# Side-chain swaps in a nanobody against an Enterococcus helix-turn-helix protein

The target is the helix-turn-helix conjugative transposon-like domain-containing protein from Enterococcus.

Target sequence, possibly one domain of the protein: MISVWRKYEMKSLVELVILVQKDDEEAFAQIVNKFKPLLIKESCRNGSFDEDCYQECMIRLYLALKKFEIRE

Starting nanobody, numbered sequentially rather than by an antibody scheme: EVQLVESGGGLVQPGRSLTLSCAASGFTSSDSVMGWYRQAPGKQRELVAAIIGSYKVYADSVKGRFTISRDNAKNSIYLQMNSLRPEDTALYYCARTEGRPGGGPLRVWGQGTQVTVSS

Predicted complex (target, then binder):
């Protein structure tokens, strides 16, 4: 199901989460890009984009990824 | 019980540089996020820069001029501010953010250090 047009995104989400938990800088950037539409949606206040809220959402995403338990 | 102490603020002329320091005590977790915020008179506090794991993020207004760094041995973060402009005038705060079980993130603030850029 992984598209060949997204060579940079060939790693699964699970693999990216594992790399983030190991402090891989590039993996977190890839996850941010993958979730960017949701991050932007969560960062709109009164119908306009709020950069501080967007950066807060990135912080919250990172902290959640660090605590995420990968299960079978 | 986490305390953050900022230092390095001052009055400088436009175009000059300053380095801010933030020393943290009472914690050592590498899973936290630390960053710099600023608040100018009459404006809301805004994020300037943060270290998220090893990933660095900057406000658009400071990209290319400010650099955040961390020294884990000293439990400290730094903000190198180059090419300062009058609009960088603000009270600069250090903050540490960590996740908590079953709730939103918990954030601790320092007291702030004043940076004034004026001729």
């Amino acid at each position: 199901m992984i598209s060949v047009w997204r060579k940079y995104e060939m790693k699964s989400l699970v693999e990216l989460v594992i790399l983030v938990q190991k402090d891989d800088e590039e993996a977190f950037a890839q996850i941010v890009n993958k979730f960017k539409p949701l991050l932007i949606k969560e960062s709109c206040r009164n119908g306009s984009f709020d950069e501080d809220c967007y950066q807060e959402c990135m912080i919250r995403l990172y902290l959640a990824l660090k605590k995420f338990e990968i299960r079978e | 019980e986490v305390q953050l102490v900022e230092s390095g603020g001052g009055l400088v002329q436009p175009g000059r540089s300053l380095t801010l320091s933030c020393a943290a005590s009472g914690f050592t977790s590498s899973d936290s996020v630390m960053g710099w915020y600023r608040q100018a008179p009459g404006k809301q506090r805004e994020l300037v820069a943060a270290i998220i794991g090893s990933y660095k993020v900057y406000a658009d207004s400071v990209k290319g001029r400010f650099t955040i760094s961390r020294d884990n041995a000293k439990n400290s973060i730094y903000l190198q501010m180059n090419s300062l402009r009058p609009e960088d005038t603000a009270l600069y705060y250090c903050a540490r953010t960590e996740g908590r079980p079953g709730g939103g993130p918990l954030r601790v603030w320092g007291q702030g250090t004043q940076v004034t850029v004026s001729s």

All the structures and binding effects here are computed predictions, and none has been measured.

1. What does D31M+I52L do to the starting nanobody? Asp31, in the binder's CDR1 loop, rests against the target's Lys66 and forms a salt bridge with it, while Ile52 in CDR2 sits on the target's Phe28, Ile59 and Tyr62. The pair is predicted to diminish binding sharply, so the start remains the parent sequence, the one on which the next design is built. The model cannot place this variant reliably on the target, leaving no new contacts to read. Losing the salt bridge may contribute, but this design cannot separate the two swaps.

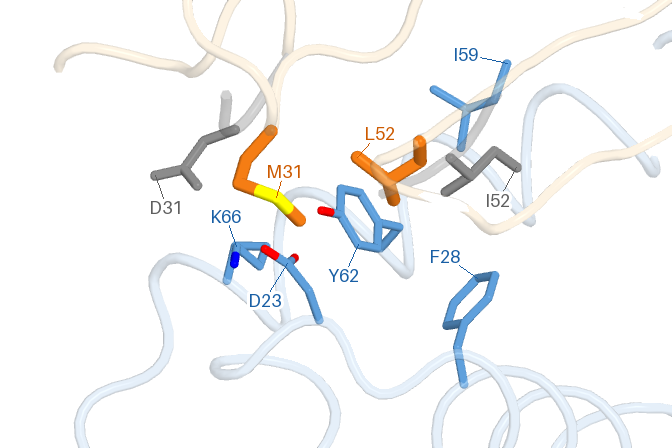
D31M+I52L laid onto the earlier design's pose, with old side chains in gray, new ones in orange, and the target's Asp23, Phe28, Ile59, Tyr62 and Lys66 in blue. In every panel, a dashed line is a polar contact in that particular model; the text follows the consensus of the predictions, so the two can differ.

2. What happens when S54G removes a side chain from CDR2? The binder's Ser54 hydrogen-bonds to the backbone of Asp23, in a target loop, and leans on the target's Glu25. This swap is predicted to boost binding, and it joins the parent sequence. Gly54 gives up the hydrogen bond and only grazes Glu25, so the contacts do not explain the gain. Glycine allows backbone angles that other residues resist, which may help CDR2 turn comfortably.

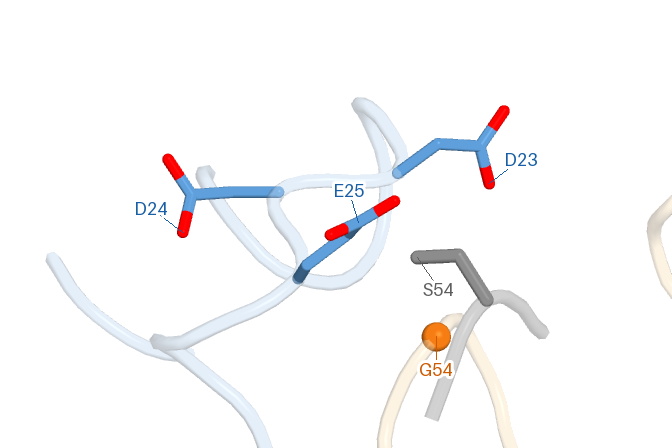
S54G beside the target's Asp23, Asp24 and Glu25.

3. How does P105E fare in CDR3? The binder's Pro105 lies against the target's positively charged Arg60. Predicted binding is essentially unchanged, and the parent sequence keeps its proline. Glu105 also lies against Arg60 but forms no salt bridge, while the binder's Arg100 gains a backbone hydrogen bond to the target's Lys67. Putting opposite charges side by side does not guarantee that they will pair.

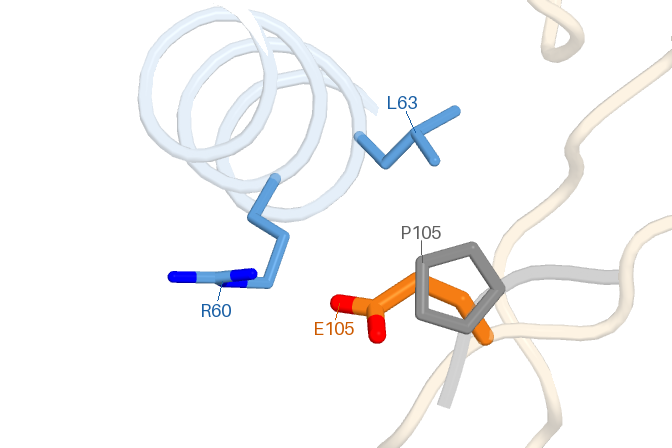
P105E with the target's Arg60 and Leu63.

4. What does I52L do on its own? In the current parent sequence, Ile52 touches the target's Phe28, Met58, Ile59 and Tyr62, a hydrophobic patch of helical residues. Leucine is predicted to boost binding and is carried forward. It keeps all of those partners except Met58, and the neighbouring Gly53 gains a backbone hydrogen bond to Tyr62, although the binder's Val57 and Thr97 lose their packing on Met58 and Ile59 respectively. Moving the side chain's branch away from the backbone may let CDR2 settle against Tyr62. The result also casts suspicion on D31M in the first design, though that variant still had serine at position 54.

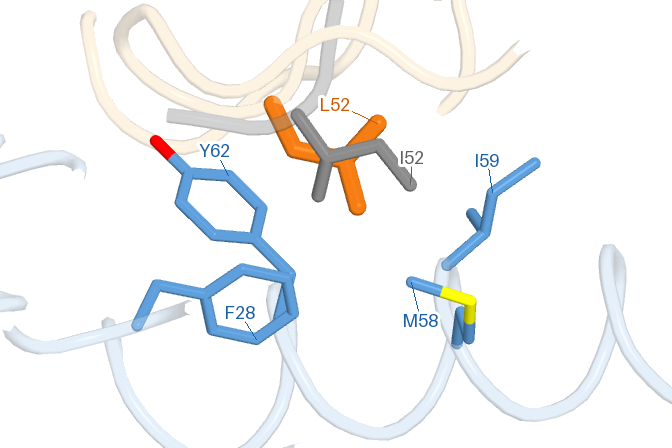
I52L among the target's Phe28, Met58, Ile59 and Tyr62.

5. Does shortening an acidic side chain with E98D matter? Glu98, in the binder's CDR3, makes only glancing contact with the target's Leu63. The swap is predicted to leave binding about where it was, and it is not kept. Asp98 is similarly peripheral, and the backbone hydrogen bond from the binder's Arg100 to the target's Lys67 appears again without evident benefit. With the charge preserved and so little contact, there is probably not much at stake.

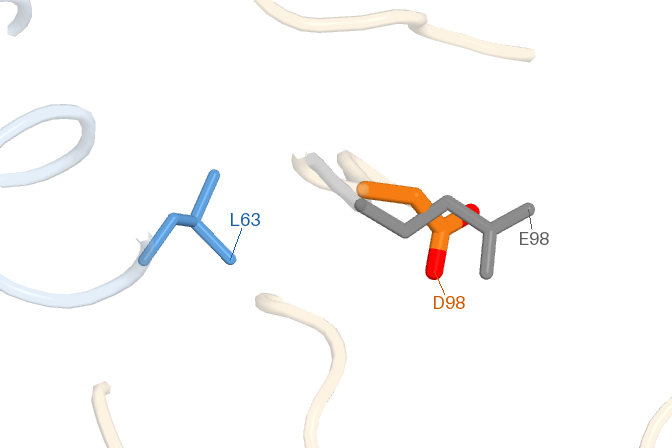
E98D near the target's Leu63.

6. What comes of adding a methyl group with G99A? The binder's Gly99 just brushes Leu63 and Lys67 on the target. Binding holds steady in the prediction, so glycine stays. Ala99 does make fuller contact with Lys67, but one methyl group against a flexible lysine probably buries too little surface to count.

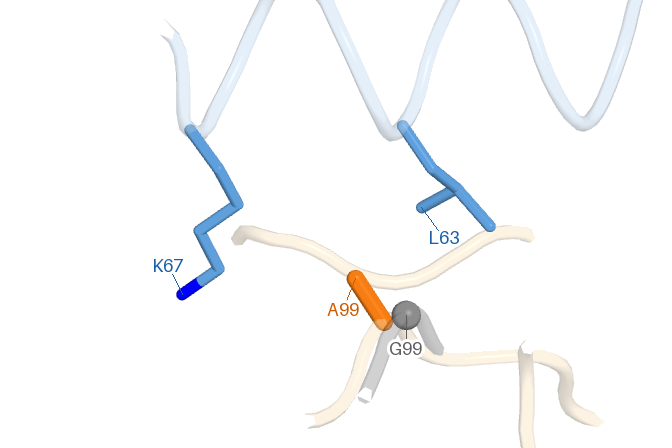
G99A next to the target's Leu63 and Lys67.

7. How does the interface respond to an aromatic ring from V33Y? Val33, in the binder's CDR1, nestles among the target's Ile59, Tyr62 and Leu63. Tyrosine is predicted to diminish binding greatly, and the parent sequence stands. The nanobody shifts on the target, with Tyr33 now meeting Gln55 and Ile59. CDR3 picks up contacts with the target's Glu56, Ile59 and Arg60, but the binder's Asp31 stops packing against Lys66 and its Leu47 leaves Gln55. The likely reason is that the ring cannot fit where valine sat and forces a less favorable arrangement.

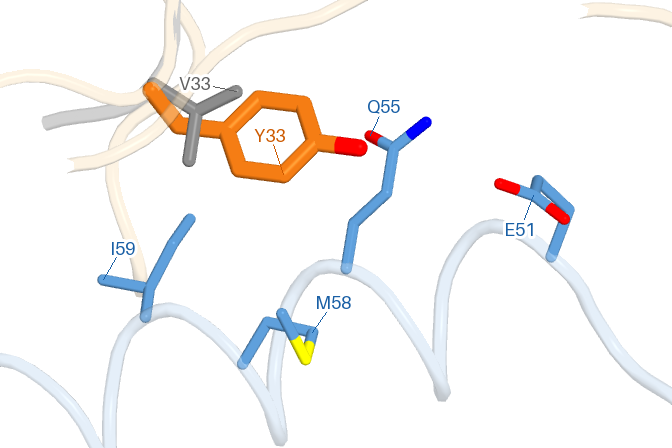
V33Y with the old binder laid onto the new pose, showing the target's Glu51, Gln55, Met58 and Ile59.

8. What is the effect of G53R+R107K, which changes two loops at once? The binder's Gly53 makes the backbone hydrogen bond to the target's Tyr62, and its Arg107 forms a salt bridge with the target's Glu56. Together the swaps are predicted to diminish binding severely, and neither is kept. No trustworthy model of the complex emerges. Arginine could crowd the CDR2 turn, and the shorter lysine could pair less well with Glu56, but their separate effects are unknown.

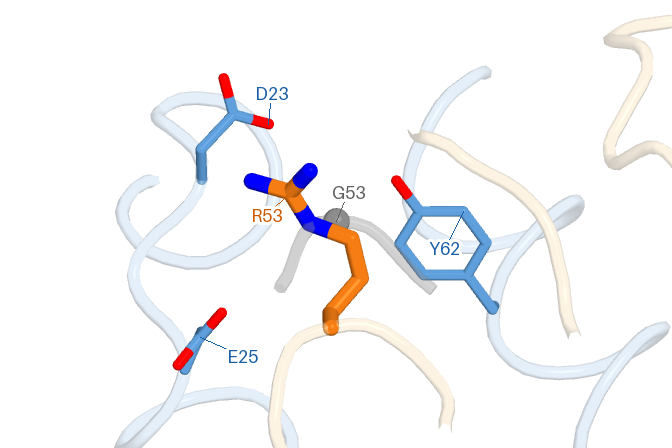
G53R with the target's Asp23, Glu25 and Tyr62.

9. Where does V57L+T97I take the design? The binder's Val57, in CDR2, rests on the target's Gln55, while its Thr97, in CDR3, scarcely reaches the target's Ile59 and Leu63. The combination is predicted to boost binding, and both swaps enter the parent sequence. Leu57 spans Gln55 and Met58, Ile97 presses on Ile59, and the binder's Pro105 gains contact with Leu63. In exchange, the binder loses the packing of Asp31 on Lys66 and of Val33 on Ile59, along with a backbone hydrogen bond from its Tyr58 to Gln55. Better hydrophobic coverage of the target helix plausibly outweighs those losses, though neither swap can be credited alone.

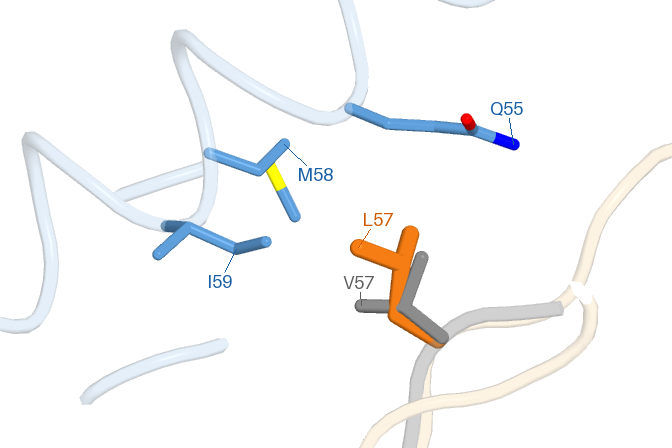
V57L against the target's Gln55, Met58 and Ile59.

10. What about a larger hydrophobic residue in CDR3, with G99L? In this parent sequence, Gly99 lightly touches the target's Leu63. Leucine here is predicted to diminish binding, so it is dropped. Leu99 does pack against Leu63, which means the contacts alone do not account for the decline. Since alanine was tolerated, the loop may accept a small side chain but pay a conformational price for a bulky one.

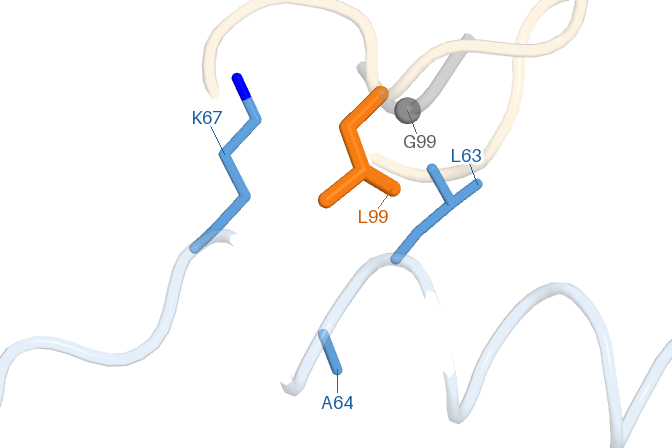
G99L beside the target's Leu63, Ala64 and Lys67.

11. How does trading one aromatic for another with Y55W play out? The binder's Tyr55, in CDR2, covers the target's Phe28, Ala29 and Met58. The swap is predicted to diminish binding, and tyrosine is retained. Trp55 reaches the same three residues, but the binder's Leu57 loses its contact with Met58. The larger ring seems to get in a neighbour's way without finding any new partner.

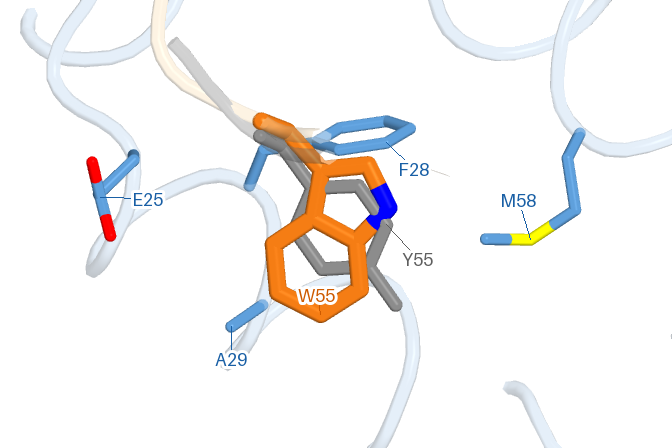
Y55W with the target's Glu25, Phe28, Ala29 and Met58.

12. What does a negative charge from G104D do? Gly104, in the binder's CDR3, sits just within reach of the target's Arg60. No real change in binding is predicted, and the parent sequence is left alone. Asp104 both packs against Arg60 and forms a salt bridge with it. The attraction may simply be offset by the cost of pulling charged groups away from water and restricting their movement.

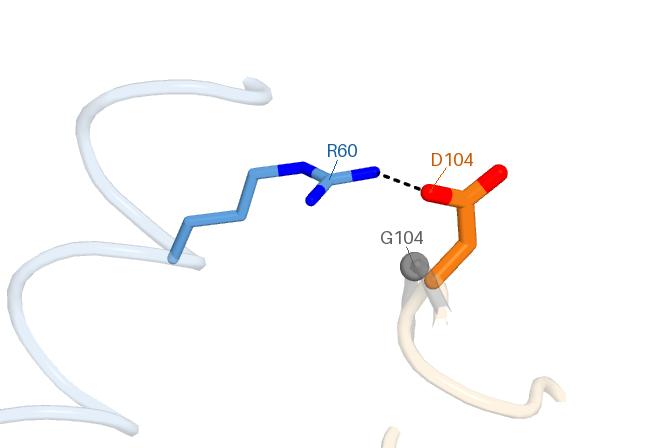
G104D and the target's Arg60.

13. Does an uncharged polar swap, G104S, behave any differently? The starting point is again the binder's Gly104 and its faint contact with the target's Arg60. This design also comes out level in predicted binding and is set aside. Ser104 makes a hydrogen bond to Arg60, perhaps merely replacing one that water would supply. Along with G104D and P105E, it suggests that polar partners for this arginine offer little.

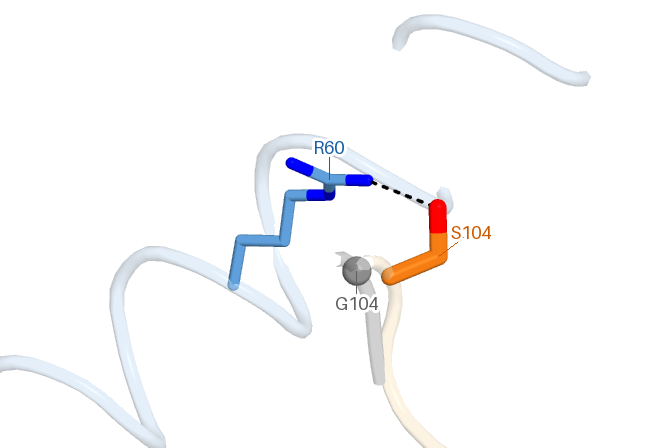
G104S and the target's Arg60.

14. What happens when G53M puts a flexible side chain into CDR2? The binder's Gly53 contributes through its backbone hydrogen bond to the target's Tyr62. Methionine is predicted to diminish binding by a wide margin, so glycine remains. Met53 touches the target's Asp23 and Tyr62, but the hydrogen bond is gone. The binder's Leu57 also comes off the target's Gln55, although its Tyr58 regains a backbone hydrogen bond there. Making room for the side chain probably moves CDR2 out of its close fit.

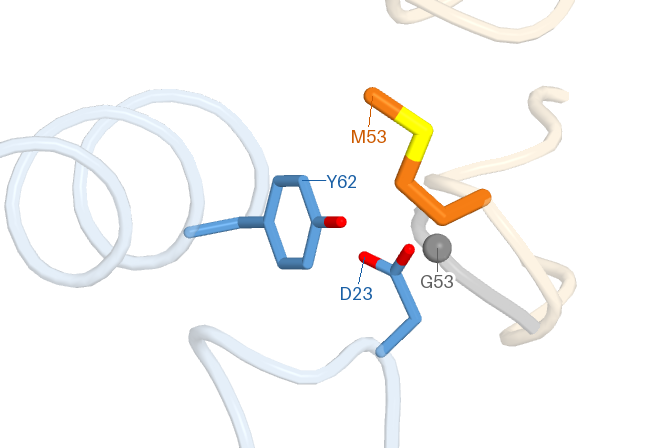
G53M near the target's Asp23 and Tyr62.

15. How does a flat ring compare at the same spot, with G53F? The swap again replaces the binder glycine whose backbone bonds to the target's Tyr62. It too is predicted to diminish binding steeply and is not adopted. Phe53 packs only against the target's Asp23, and both the hydrogen bond and the contact between the binder's Leu57 and the target's Gln55 disappear. Two differently shaped side chains causing the same losses suggest a lack of room, which would also fit the result for G53R+R107K.

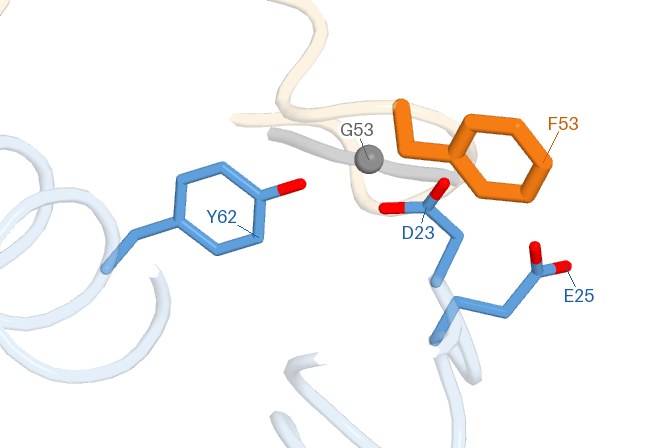
G53F with the target's Asp23, Glu25 and Tyr62.

16. What follows from G54E+Y58T, at two lightly engaged CDR2 positions? The binder's Gly54 skims the target's Glu25, and its Tyr58 has only marginal contact with the target's Glu51 and Gln55. These swaps are predicted to diminish binding drastically, leaving the parent sequence as it is. The variant has no dependable docked position to inspect. Glu54 might be repelled by the target's acidic Asp23, Asp24 and Glu25, or the loop might need its glycine or its tyrosine, but the design does not distinguish these possibilities.

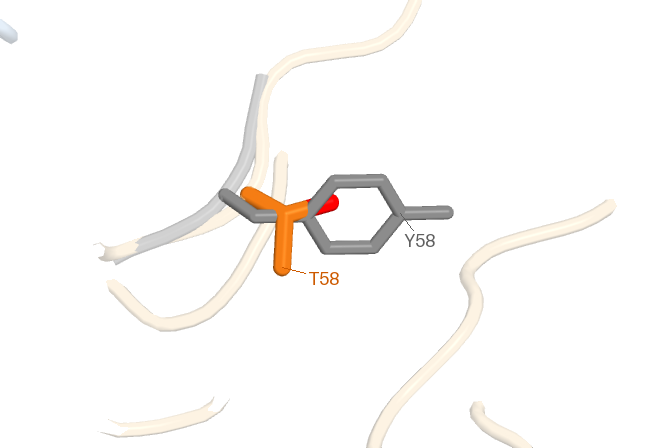
Y58T laid onto the earlier design's pose, with no target residue close enough to be drawn.

The best design overall is the ninth, which carries I52L+S54G+V57L+T97I. Together these swaps are predicted to boost binding greatly over the start, with moderate confidence in the modelled interface.

Its sequence is: EVQLVESGGGLVQPGRSLTLSCAASGFTSSDSVMGWYRQAPGKQRELVAAILGGYKLYADSVKGRFTISRDNAKNSIYLQMNSLRPEDTALYYCARIEGRPGGGPLRVWGQGTQVTVSS

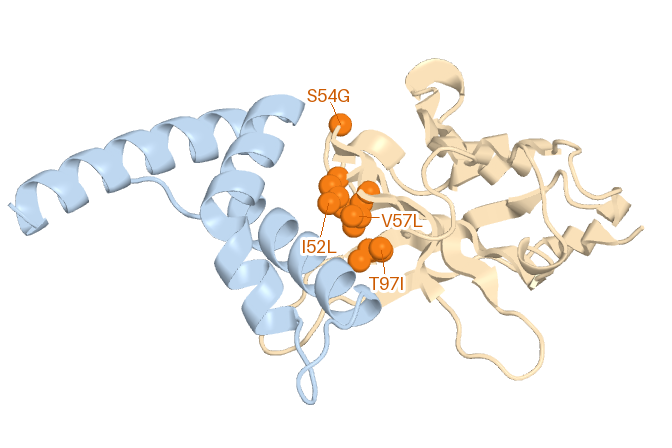
The whole final complex, with the target in pale blue, the binder in pale orange, and the side chains that differ from the start as orange spheres.

For this target, the predictions favor a binder that covers the hydrophobic faces of its helices with closely fitting side chains. CDR2 does much of the work, placing Leu52 on the target's Phe28 and Tyr62, Tyr55 on Phe28, Ala29 and Met58, and Leu57 on Gln55 and Met58. Elsewhere on the binder, a compact Val33 meets Tyr62 and Leu63, Ile97 covers Ile59, Pro105 lies on Arg60 and Leu63, and the framework's Leu47 rests on Gln55.

They also favor glycine at binder positions 53 and 54, the first of which makes a backbone hydrogen bond to the target's Tyr62. The best design retains a salt bridge from its Arg107 to the target's Glu56 and a backbone hydrogen bond from its Asp60 to the like-charged Glu51, though neither is tested in isolation. The swaps to avoid are those that add bulk at binder positions 33 and 53, followed by tryptophan at 55 and leucine at 99. New polar partners for the target's Arg60 are tolerated but bring no predicted gain, so the priority is medium-sized hydrophobic side chains that reach the helices while leaving the CDR2 turn uncrowded.